The target is an anti-sigma factor from Acidimicrobiales, and the sequence used may be only one domain of it.

Target sequence: MTAERTTPSTPAAVSADRAATVTLVVPADVRYFRSVRLAVGGLATLVGFDVEAIDDLRIGVDELCGALAEAGDGSDLTFHIETRVGESIRIAGRAPSGSGTPDADRSSFSHQILSVVADAHALDVDGPELSCWLERALADPETGS

Starting binder, a 79-residue minibinder and the first parent sequence: MEDLVDELERYAELQIKAFKKLKKHVKPEDAEQPKEFFINRLKWFLEEAKEFGDDDDDDEFEELYEKFKKKIEDVAKED

In silico complex, binder last:
Amino acid sequence: MTAERTTPSTPAAVSADRAATVTLVVPADVRYFRSVRLAVGGLATLVGFDVEAIDDLRIGVDELCGALAEAGDGSDLTFHIETRVGESIRIAGRAPSGSGTPDADRSSFSHQILSVVADAHALDVDGPELSCWLERALADPETGS
Amino acid sequence: MEDLVDELERYAELQIKAFKKLKKHVKPEDAEQPKEFFINRLKWFLEEAKEFGDDDDDDEFEELYEKFKKKIEDVAKED
């Protein structure tokens, strides 16, 4: 049974790496933030990001995880990580919202952190389902890889 | 679990790196608010971690908190 083949990472693919998506579900638990960081680190390496950009992406992962875990109801965090080899990565997370009211100042700092580690992002933490994402493209060759 | 102490340390190091990056991109008059934000974030992470490490690790967690709180305060003083 090969029902778990959700990524085209098999050797049979011929230039079919325009986009791929990895889905990861983790507990809303600080022990599991590292699992998302590791997955993103491996995928970002595959895309072609350098070490410093990968650290930036890991900072972004921690921010997304923290935002979802702090505002969520304790349910699992679901991440969709989309890669385009040689081009970009997008990390999107979702979780059911808890009963608390989001702190506007806290959201502002989360927004600022994501703005310095990603090209674009969104934090939608005031609805019944939390939704957040970040994306980043590889630097142009003129900037040194 | 001993990995939890390592995870707190790794999380804190990334948060300090994030604060340094954020400082470079915010107005100087706004730097004290981010300091408090990162200290509170670290405290939140510590409290979550303590729920999973329910042995005599509390002294080690508190030591790490004070270490990283001091690092955050030092980053806030940097020009």

Everything below, structures and outcomes alike, was computed by a structure prediction model, and none of it has been tested at the bench.

The first round tried F37W. F37 sits on the binder's second helix, where it touched the target's R106, F109 and I113. The modelled interface was about as good as before, so the parent sequence stayed unchanged. W37 kept only the contact with the target's F109. One large aromatic had replaced another, which probably explains why so little changed.

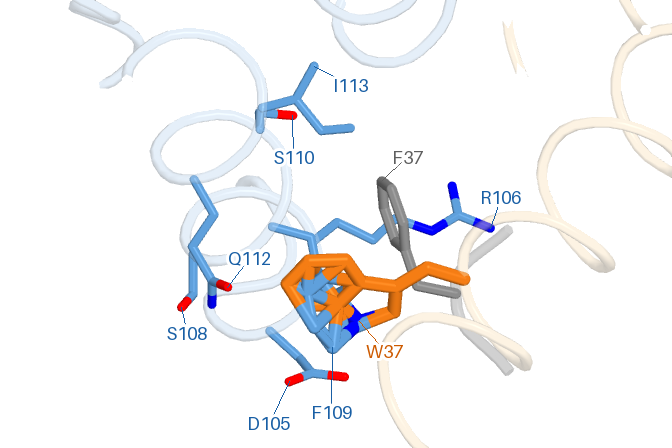
Close-up of F37W, with the old side chain in gray, the new one in orange and the target's residues, including R106, F109 and I113, in blue. The close-ups each come from a single predicted structure, whose polar contacts are dashed; a bond that most other predictions lack is treated as absent in the text.

The next round combined E7D/R41E/F45L. On the first helix, E7 lay against the target's R34 and formed a salt bridge with its R37. On the second, R41 paired with the target's E63, and F45 rested on its V30 and F33. The modelled interface deteriorated sharply, and the parent sequence was kept. None of the three new residues was placed reliably, so their contacts cannot be read. R41E put an acid where a base had faced the target's acidic E63, a likely source of repulsion, though the round does not separate the three replacements.

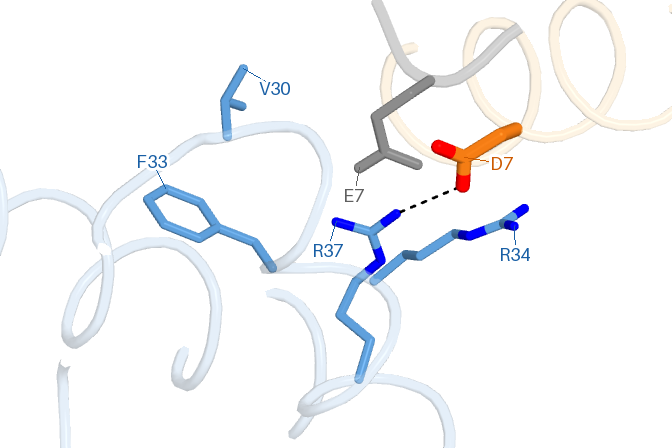
Close-up of E7D, with the target's V30, F33, R34 and R37.

E7D returned in E7D/Q33F/F38I. Besides E7 with its arginine contacts, this changed two second-helix residues: Q33, which touched the target's F109, and F38, which touched its I113. The combination was computed to be unfavorable, and the parent sequence stood. D7 kept both of E7's contacts, F33 moved to the target's D105, and I38 met F109 instead of I113. The neighboring F37 also lost I113. A greasy phenylalanine beside an acidic aspartate is a doubtful exchange, but the blame cannot be assigned to one replacement.

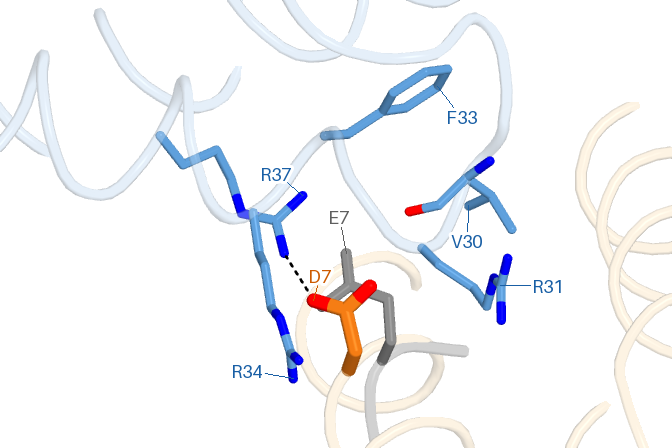
Close-up of E7D in the combination with Q33F and F38I, with the target's V30, R31, F33, R34 and R37.

E7I/K17Y altered two first-helix positions. E7 again offered its charge to the target's R37, while K17 formed a salt bridge with D55 and lay on I59. The modelled interface deteriorated, so neither replacement was carried forward. I7 touched only the target's R31, and Y17 still reached D55 and I59. Y11 gained V30, but W44 lost V30 and F33, and E48 lost V30. Both replacements gave up a charge that had faced an opposite one, which may be the common thread.

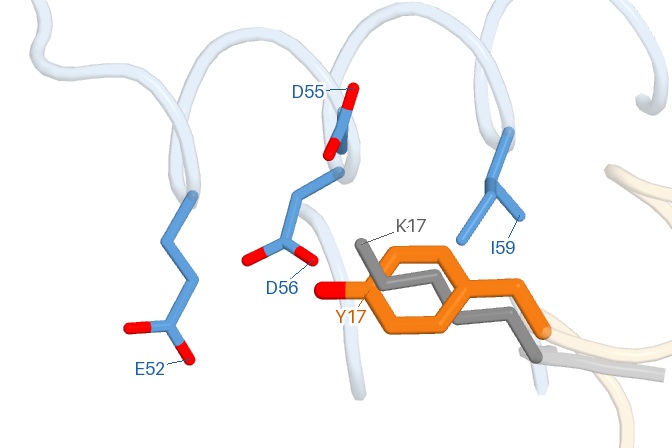
Close-up of K17Y, with the target's E52, D55, D56 and I59.

The following round paired K21M/F52H. K21, on the first helix, touched the target's D56 and I59 and made a salt bridge with D56; F52, on the second, covered D29 and R31. This pair was computed to be unfavorable, and the parent sequence remained. H52 kept both of its predecessor's contacts, whereas M21 turned to the target's V116 and V117. Methionine is uncharged and cannot replace the salt bridge with D56, so its loss is a plausible cause.

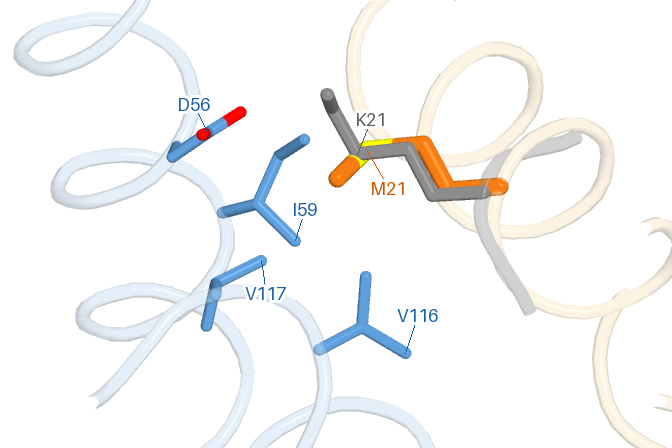
Close-up of K21M in the combination with F52H, with the target's D56, I59, V116 and V117.

K21R then tested the same first-helix position alone, with the parent's lysine still paired with the target's D56. The modelled interface held level, without a gain that would change the parent sequence. R21 kept the salt bridge, touched the target's V116 and added a hydrogen bond to that residue's backbone. Keeping the positive charge probably mattered more than the extra bond.

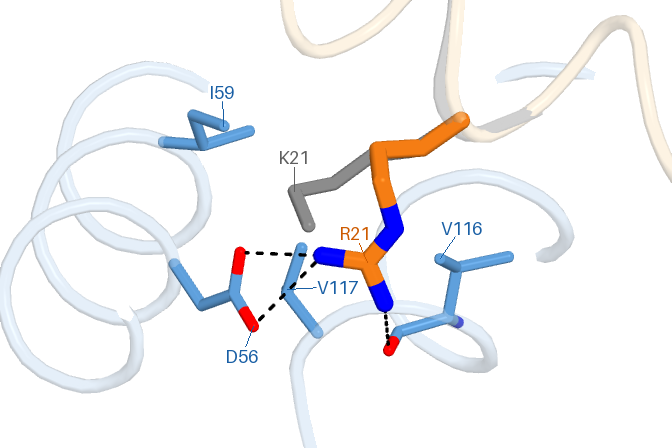
Close-up of K21R, with the target's D56, I59, V116 and V117.

F37Y/F45L went back to the second helix, where F37 met the target's R106, F109 and I113, and F45 met V30 and F33. The modelled interface became worse, and the parent sequence was retained. Y37 preserved every contact of F37 and added a hydrogen bond to the target's E63. L45 kept V30 but lost F33, W44 also lost V30, and the binder's R10 came close to the like-charged R34. The smaller, non-aromatic leucine may have filled its site less well, though the two replacements were not separated.

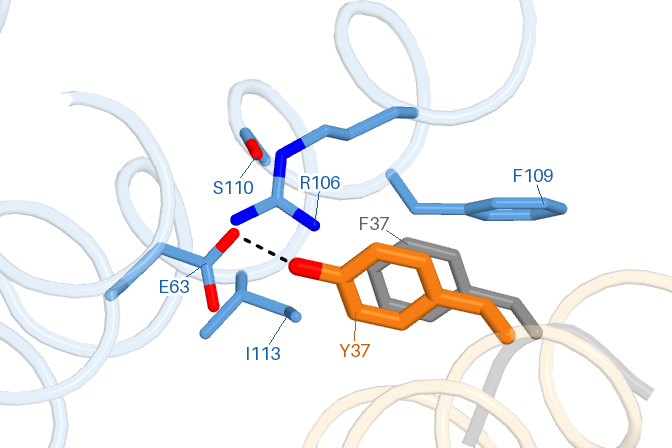
Close-up of F37Y, with the target's E63, R106, F109, S110 and I113.

K21M/F52N again removed the lysine paired with the target's D56, this time alongside a polar replacement for F52, which lay on D29 and R31. The result was computed to be unfavorable, leaving the parent sequence in place. M21 once more sat against the target's V116 and V117, N52 kept only R31, and F37 lost I113. Lost charge at 21 and lost bulk at 52 could both have contributed.

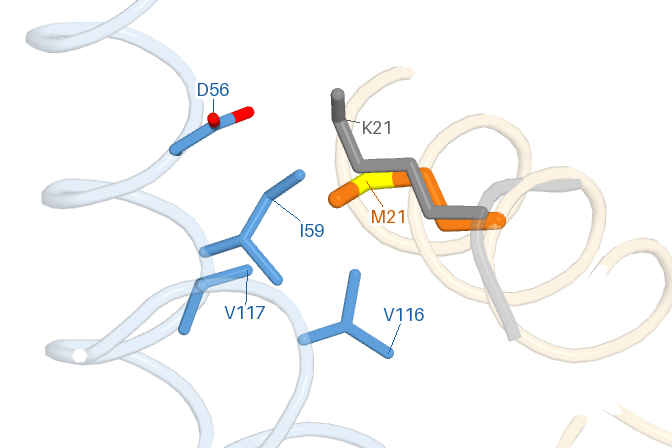
Close-up of K21M in the combination with F52N, with the target's D56, I59, V116 and V117.

F37K put a charged chain where the aromatic F37 had touched the target's R106, F109 and I113. The modelled interface improved, and F37K was carried into the parent sequence. K37 itself touched only F109. Around it, F38 gained F109 and R41 gained R106 and F109, while Q33 and P34 lost their hold on F109. The replacement stood alone, so the gain belongs to it, but the contacts do not clearly explain why.

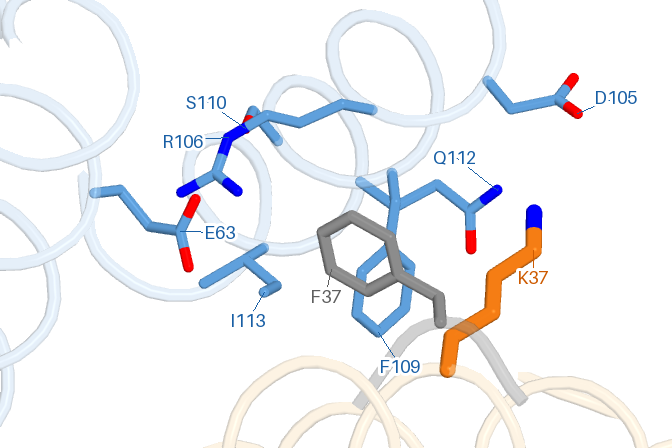
Close-up of F37K, with the target's E63, D105, R106, F109, S110, Q112 and I113.

From this new parent, E48Q neutralized a second-helix acid that rested on the target's V30. The outcome was essentially unchanged, and E48 stayed. Q48 met the same valine. Since V30 carries no charge on its side chain, it is reasonable that losing the acid cost little.

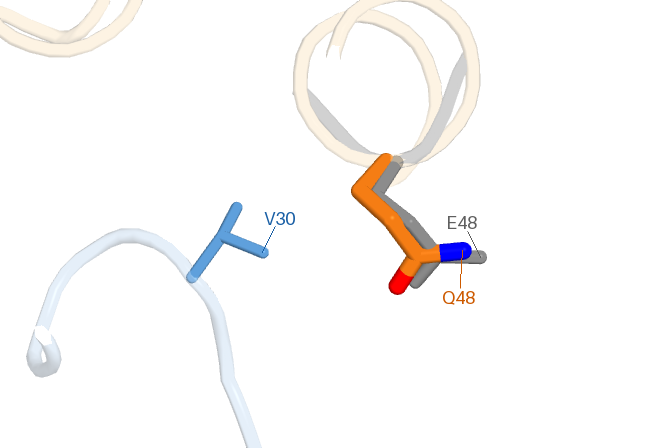
Close-up of E48Q, with the target's V30.

E2K/Y11F/K37R came next. E2 had no lasting contact with the target, Y11 touched its D62, and K37 touched its F109. The modelled interface deteriorated, and all three replacements were dropped. K2 still made no steady contact, and F11 stayed near D62. R37 formed a salt bridge with the target's D105 while keeping F109, and D3 paired with R34, but R41 lost R106. Added salt bridges did not rescue this combination, and the contacts do not show which replacement did the harm.

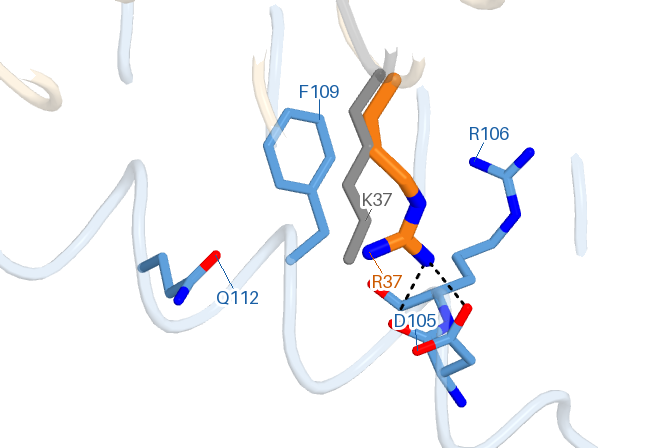
Close-up of K37R, with the target's D105, R106, F109 and Q112.

L14Y enlarged a first-helix residue that lay on the target's R58 and I59. The modelled interface was neither clearly better nor worse, so L14 remained in the parent sequence. Y14 kept both contacts and also reached R37 and D55. The site seems to have room for an aromatic ring, yet the added contacts brought no computed benefit.

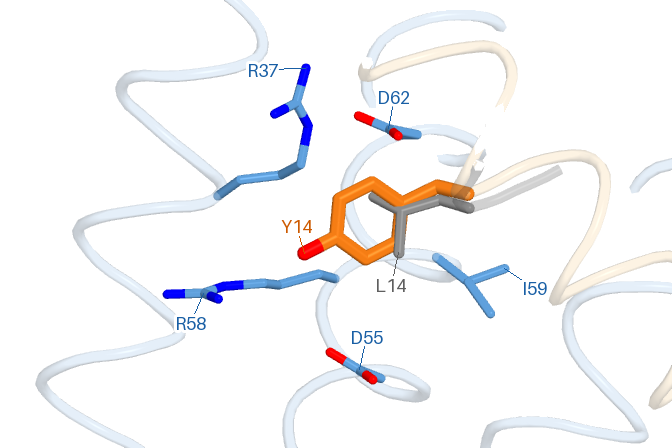
Close-up of L14Y, with the target's R37, D55, R58, I59 and D62.

P34A/R41K changed two second-helix residues. P34 only grazed the target's F109. R41 was busier: it formed a salt bridge with E63, touched R106 and F109, made a hydrogen bond to S110, and sat near the like charge of R106. This pair was computed to be favorable, and both replacements entered the parent sequence. A34 settled against F109, and K41 kept the salt bridge with E63 while touching F109 and I113. Lysine preserved the useful charge without the close approach to R106, which may have helped, but the gain belongs to the pair.

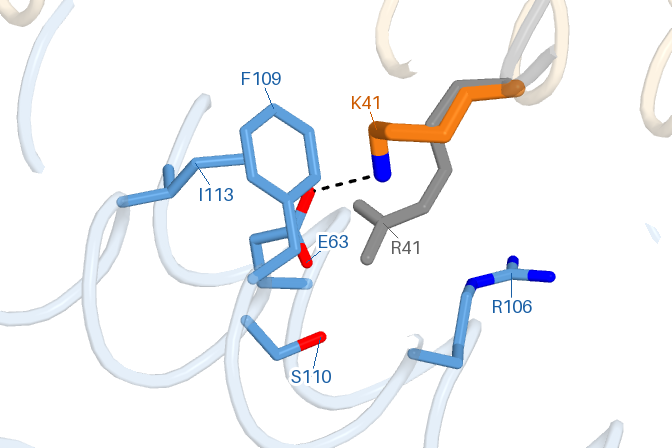
Close-up of R41K, with the target's E63, R106, F109, S110 and I113.

F52H was now tried by itself, at the second-helix position covering the target's D29 and R31. The modelled interface came out much the same, and F52 was kept. H52 touched the same two residues. Histidine is also an aromatic ring, which may be why it served as a substitute.

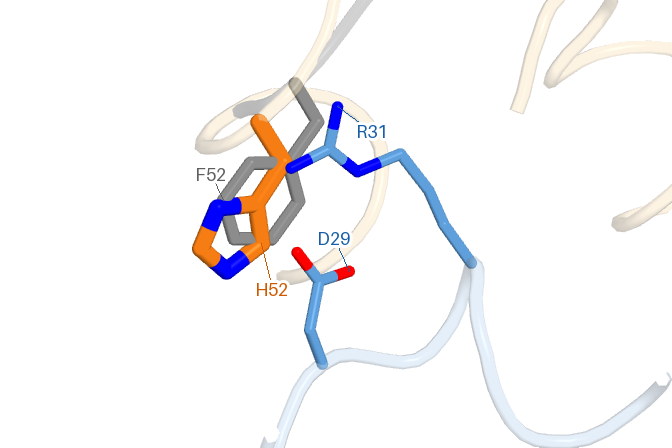
Close-up of F52H, with the target's D29 and R31.

R10G stripped the side chain from a first-helix residue that had only a marginal contact with the target's R37. The computed outcome hardly moved, and the parent sequence did not change. G10 had no lasting contact, while W44 gained the target's G66 and F45 gained F33. With so little contact to lose, and a like charge facing R10, a small effect is unsurprising.

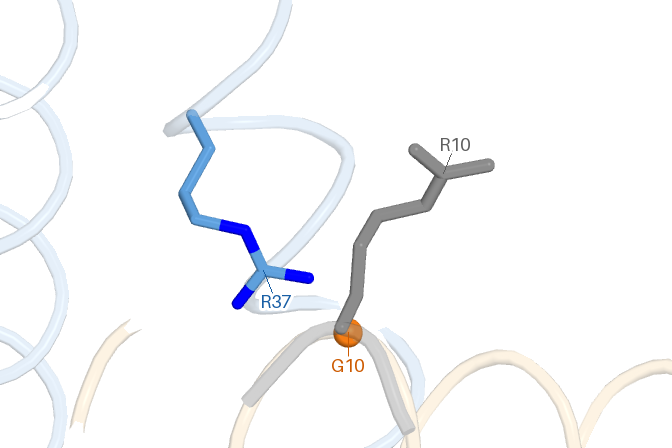
Close-up of R10G, with the target's R37.

L4E exchanged a greasy residue near the start of the first helix, in contact with the target's R31, for an acid. The modelled interface again stayed level, and L4 was retained. E4 still touched R31, but E7 lost its salt bridge with R34 and K41 lost I113. An acid is compatible with the positive R31, and these losses nearby may have offset any benefit.

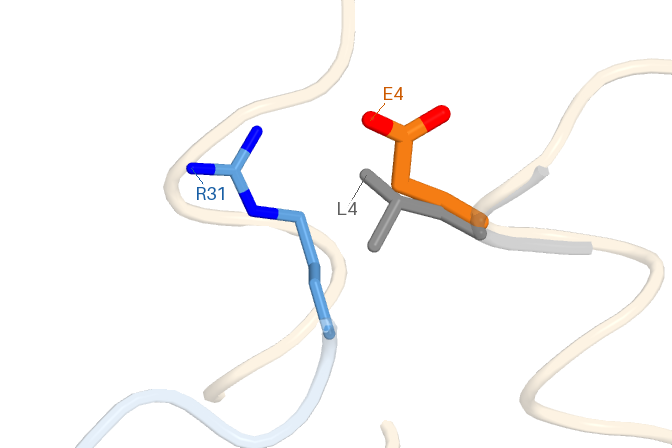
Close-up of L4E, with the target's R31.

E7Q/L22F changed two first-helix positions. In the current parent, E7 formed salt bridges with both R34 and R37 of the target, and L22 touched F109 and Q112. The pair was computed to be about equal to the parent sequence, which therefore stood. Q7 kept contact with R34 but lost both salt bridges; F22 held the same two residues as L22. The charge at position 7 may be less essential than its salt bridges suggest, unless F22 compensated for its loss.

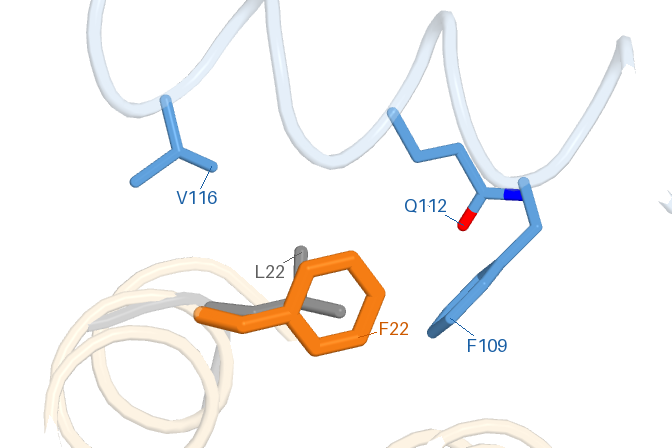
Close-up of L22F, with the target's F109, Q112 and V116.

L14V/L22R addressed two greasy first-helix residues, L14 against the target's R58 and I59, and L22 against F109 and Q112. The modelled interface deteriorated severely, and both replacements were rejected. V14 kept only I59. R22 made a hydrogen bond to Q112 but lost F109. F45 gained F33, while W44 lost F33 and K41 lost I113. A shorter side chain at 14 and a charged one at 22 both reduced greasy contact, a probable cause that the round cannot divide between them.

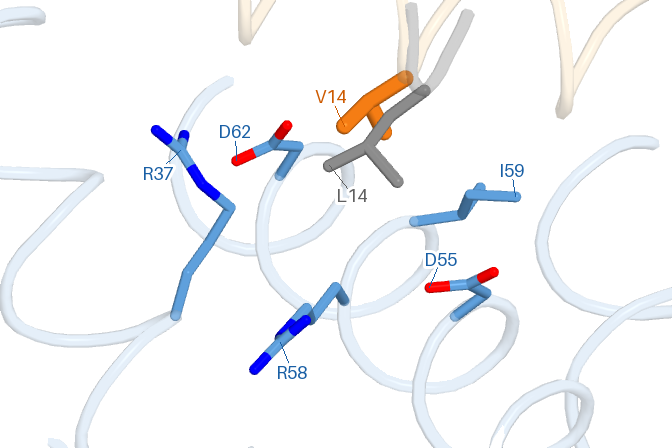
Close-up of L14V, with the target's R37, D55, R58, I59 and D62.

E7L/E48Q/A49L spanned both helices. E7 still held its salt bridges with the target's R34 and R37, E48 lay on V30, and A49 scarcely met V30. The modelled interface improved, and all three replacements joined the parent sequence. L7 lay against R31 and R34, Q48 stayed on V30, and L49 made firm contact with it. D6 also formed a salt bridge with R34, and F45 gained F33. The larger, greasy L49 plausibly suits V30, but the gain belongs to the combination.

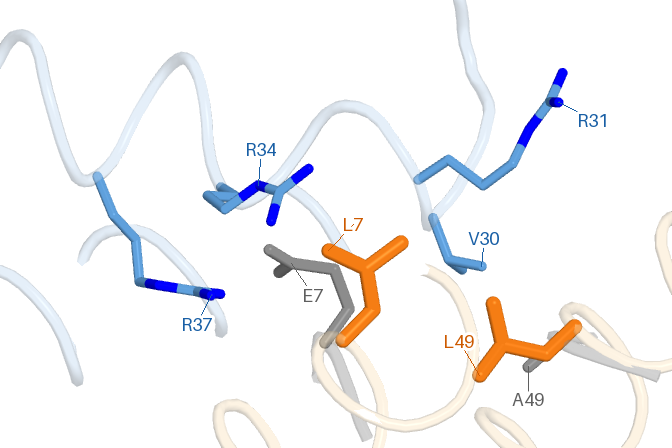
Close-up of E7L and A49L, with the target's V30, R31, R34 and R37.

The best design overall carried E7L/P34A/F37K/R41K/E48Q/A49L and was computed to be far more favorable than the starting binder: MEDLVDLLERYAELQIKAFKKLKKHVKPEDAEQAKEKFINKLKWFLEQLKEFGDDDDDDEFEELYEKFKKKIEDVAKED

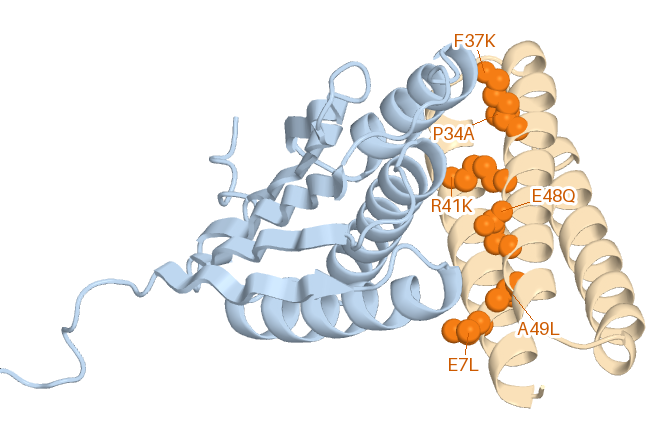
The whole final complex, with the target in pale blue, the binder in pale orange and the side chains that differ from the start shown as orange spheres.

For this target, the predictions favor a two-helix face that joins greasy contacts with well-placed charges. On the first helix, position 21 wants a positive charge opposite the target's D56: arginine matched lysine, while methionine appeared in two losing pairs. One of those pairs held F52H, which was neutral alone in a later parent, so methionine is the likelier culprit. K17, facing D55, is also worth keeping, though its only replacement was tested in a pair. Positions 14 and 22 favor greasy side chains of good size. Tyrosine was tolerated at 14 and phenylalanine at 22, but valine and arginine there failed badly together.

On the second helix, position 41 should stay basic to face the target's E63, and an acid is best avoided. Position 37 favors lysine over phenylalanine; arginine lost only as part of a triple replacement. F45 is best left aromatic, since leucine appeared in two losing combinations. Near V30, leucine at 49 looks promising, and position 48 tolerates glutamine. Alanine at 34 came with a gain, but only beside R41K. Position 52 accepts histidine as well as phenylalanine, while asparagine is unproven.

Position 7 calls for caution. Its salt bridges look valuable, yet glutamine was tolerated and leucine belonged to a winning combination, while aspartate and isoleucine appeared only in losing ones. Positions 4 and 10 tolerated large changes and seem to matter less. Across the interface, adding a contact or a salt bridge did not reliably improve the prediction, so a new one is best judged together with what its neighbors lose.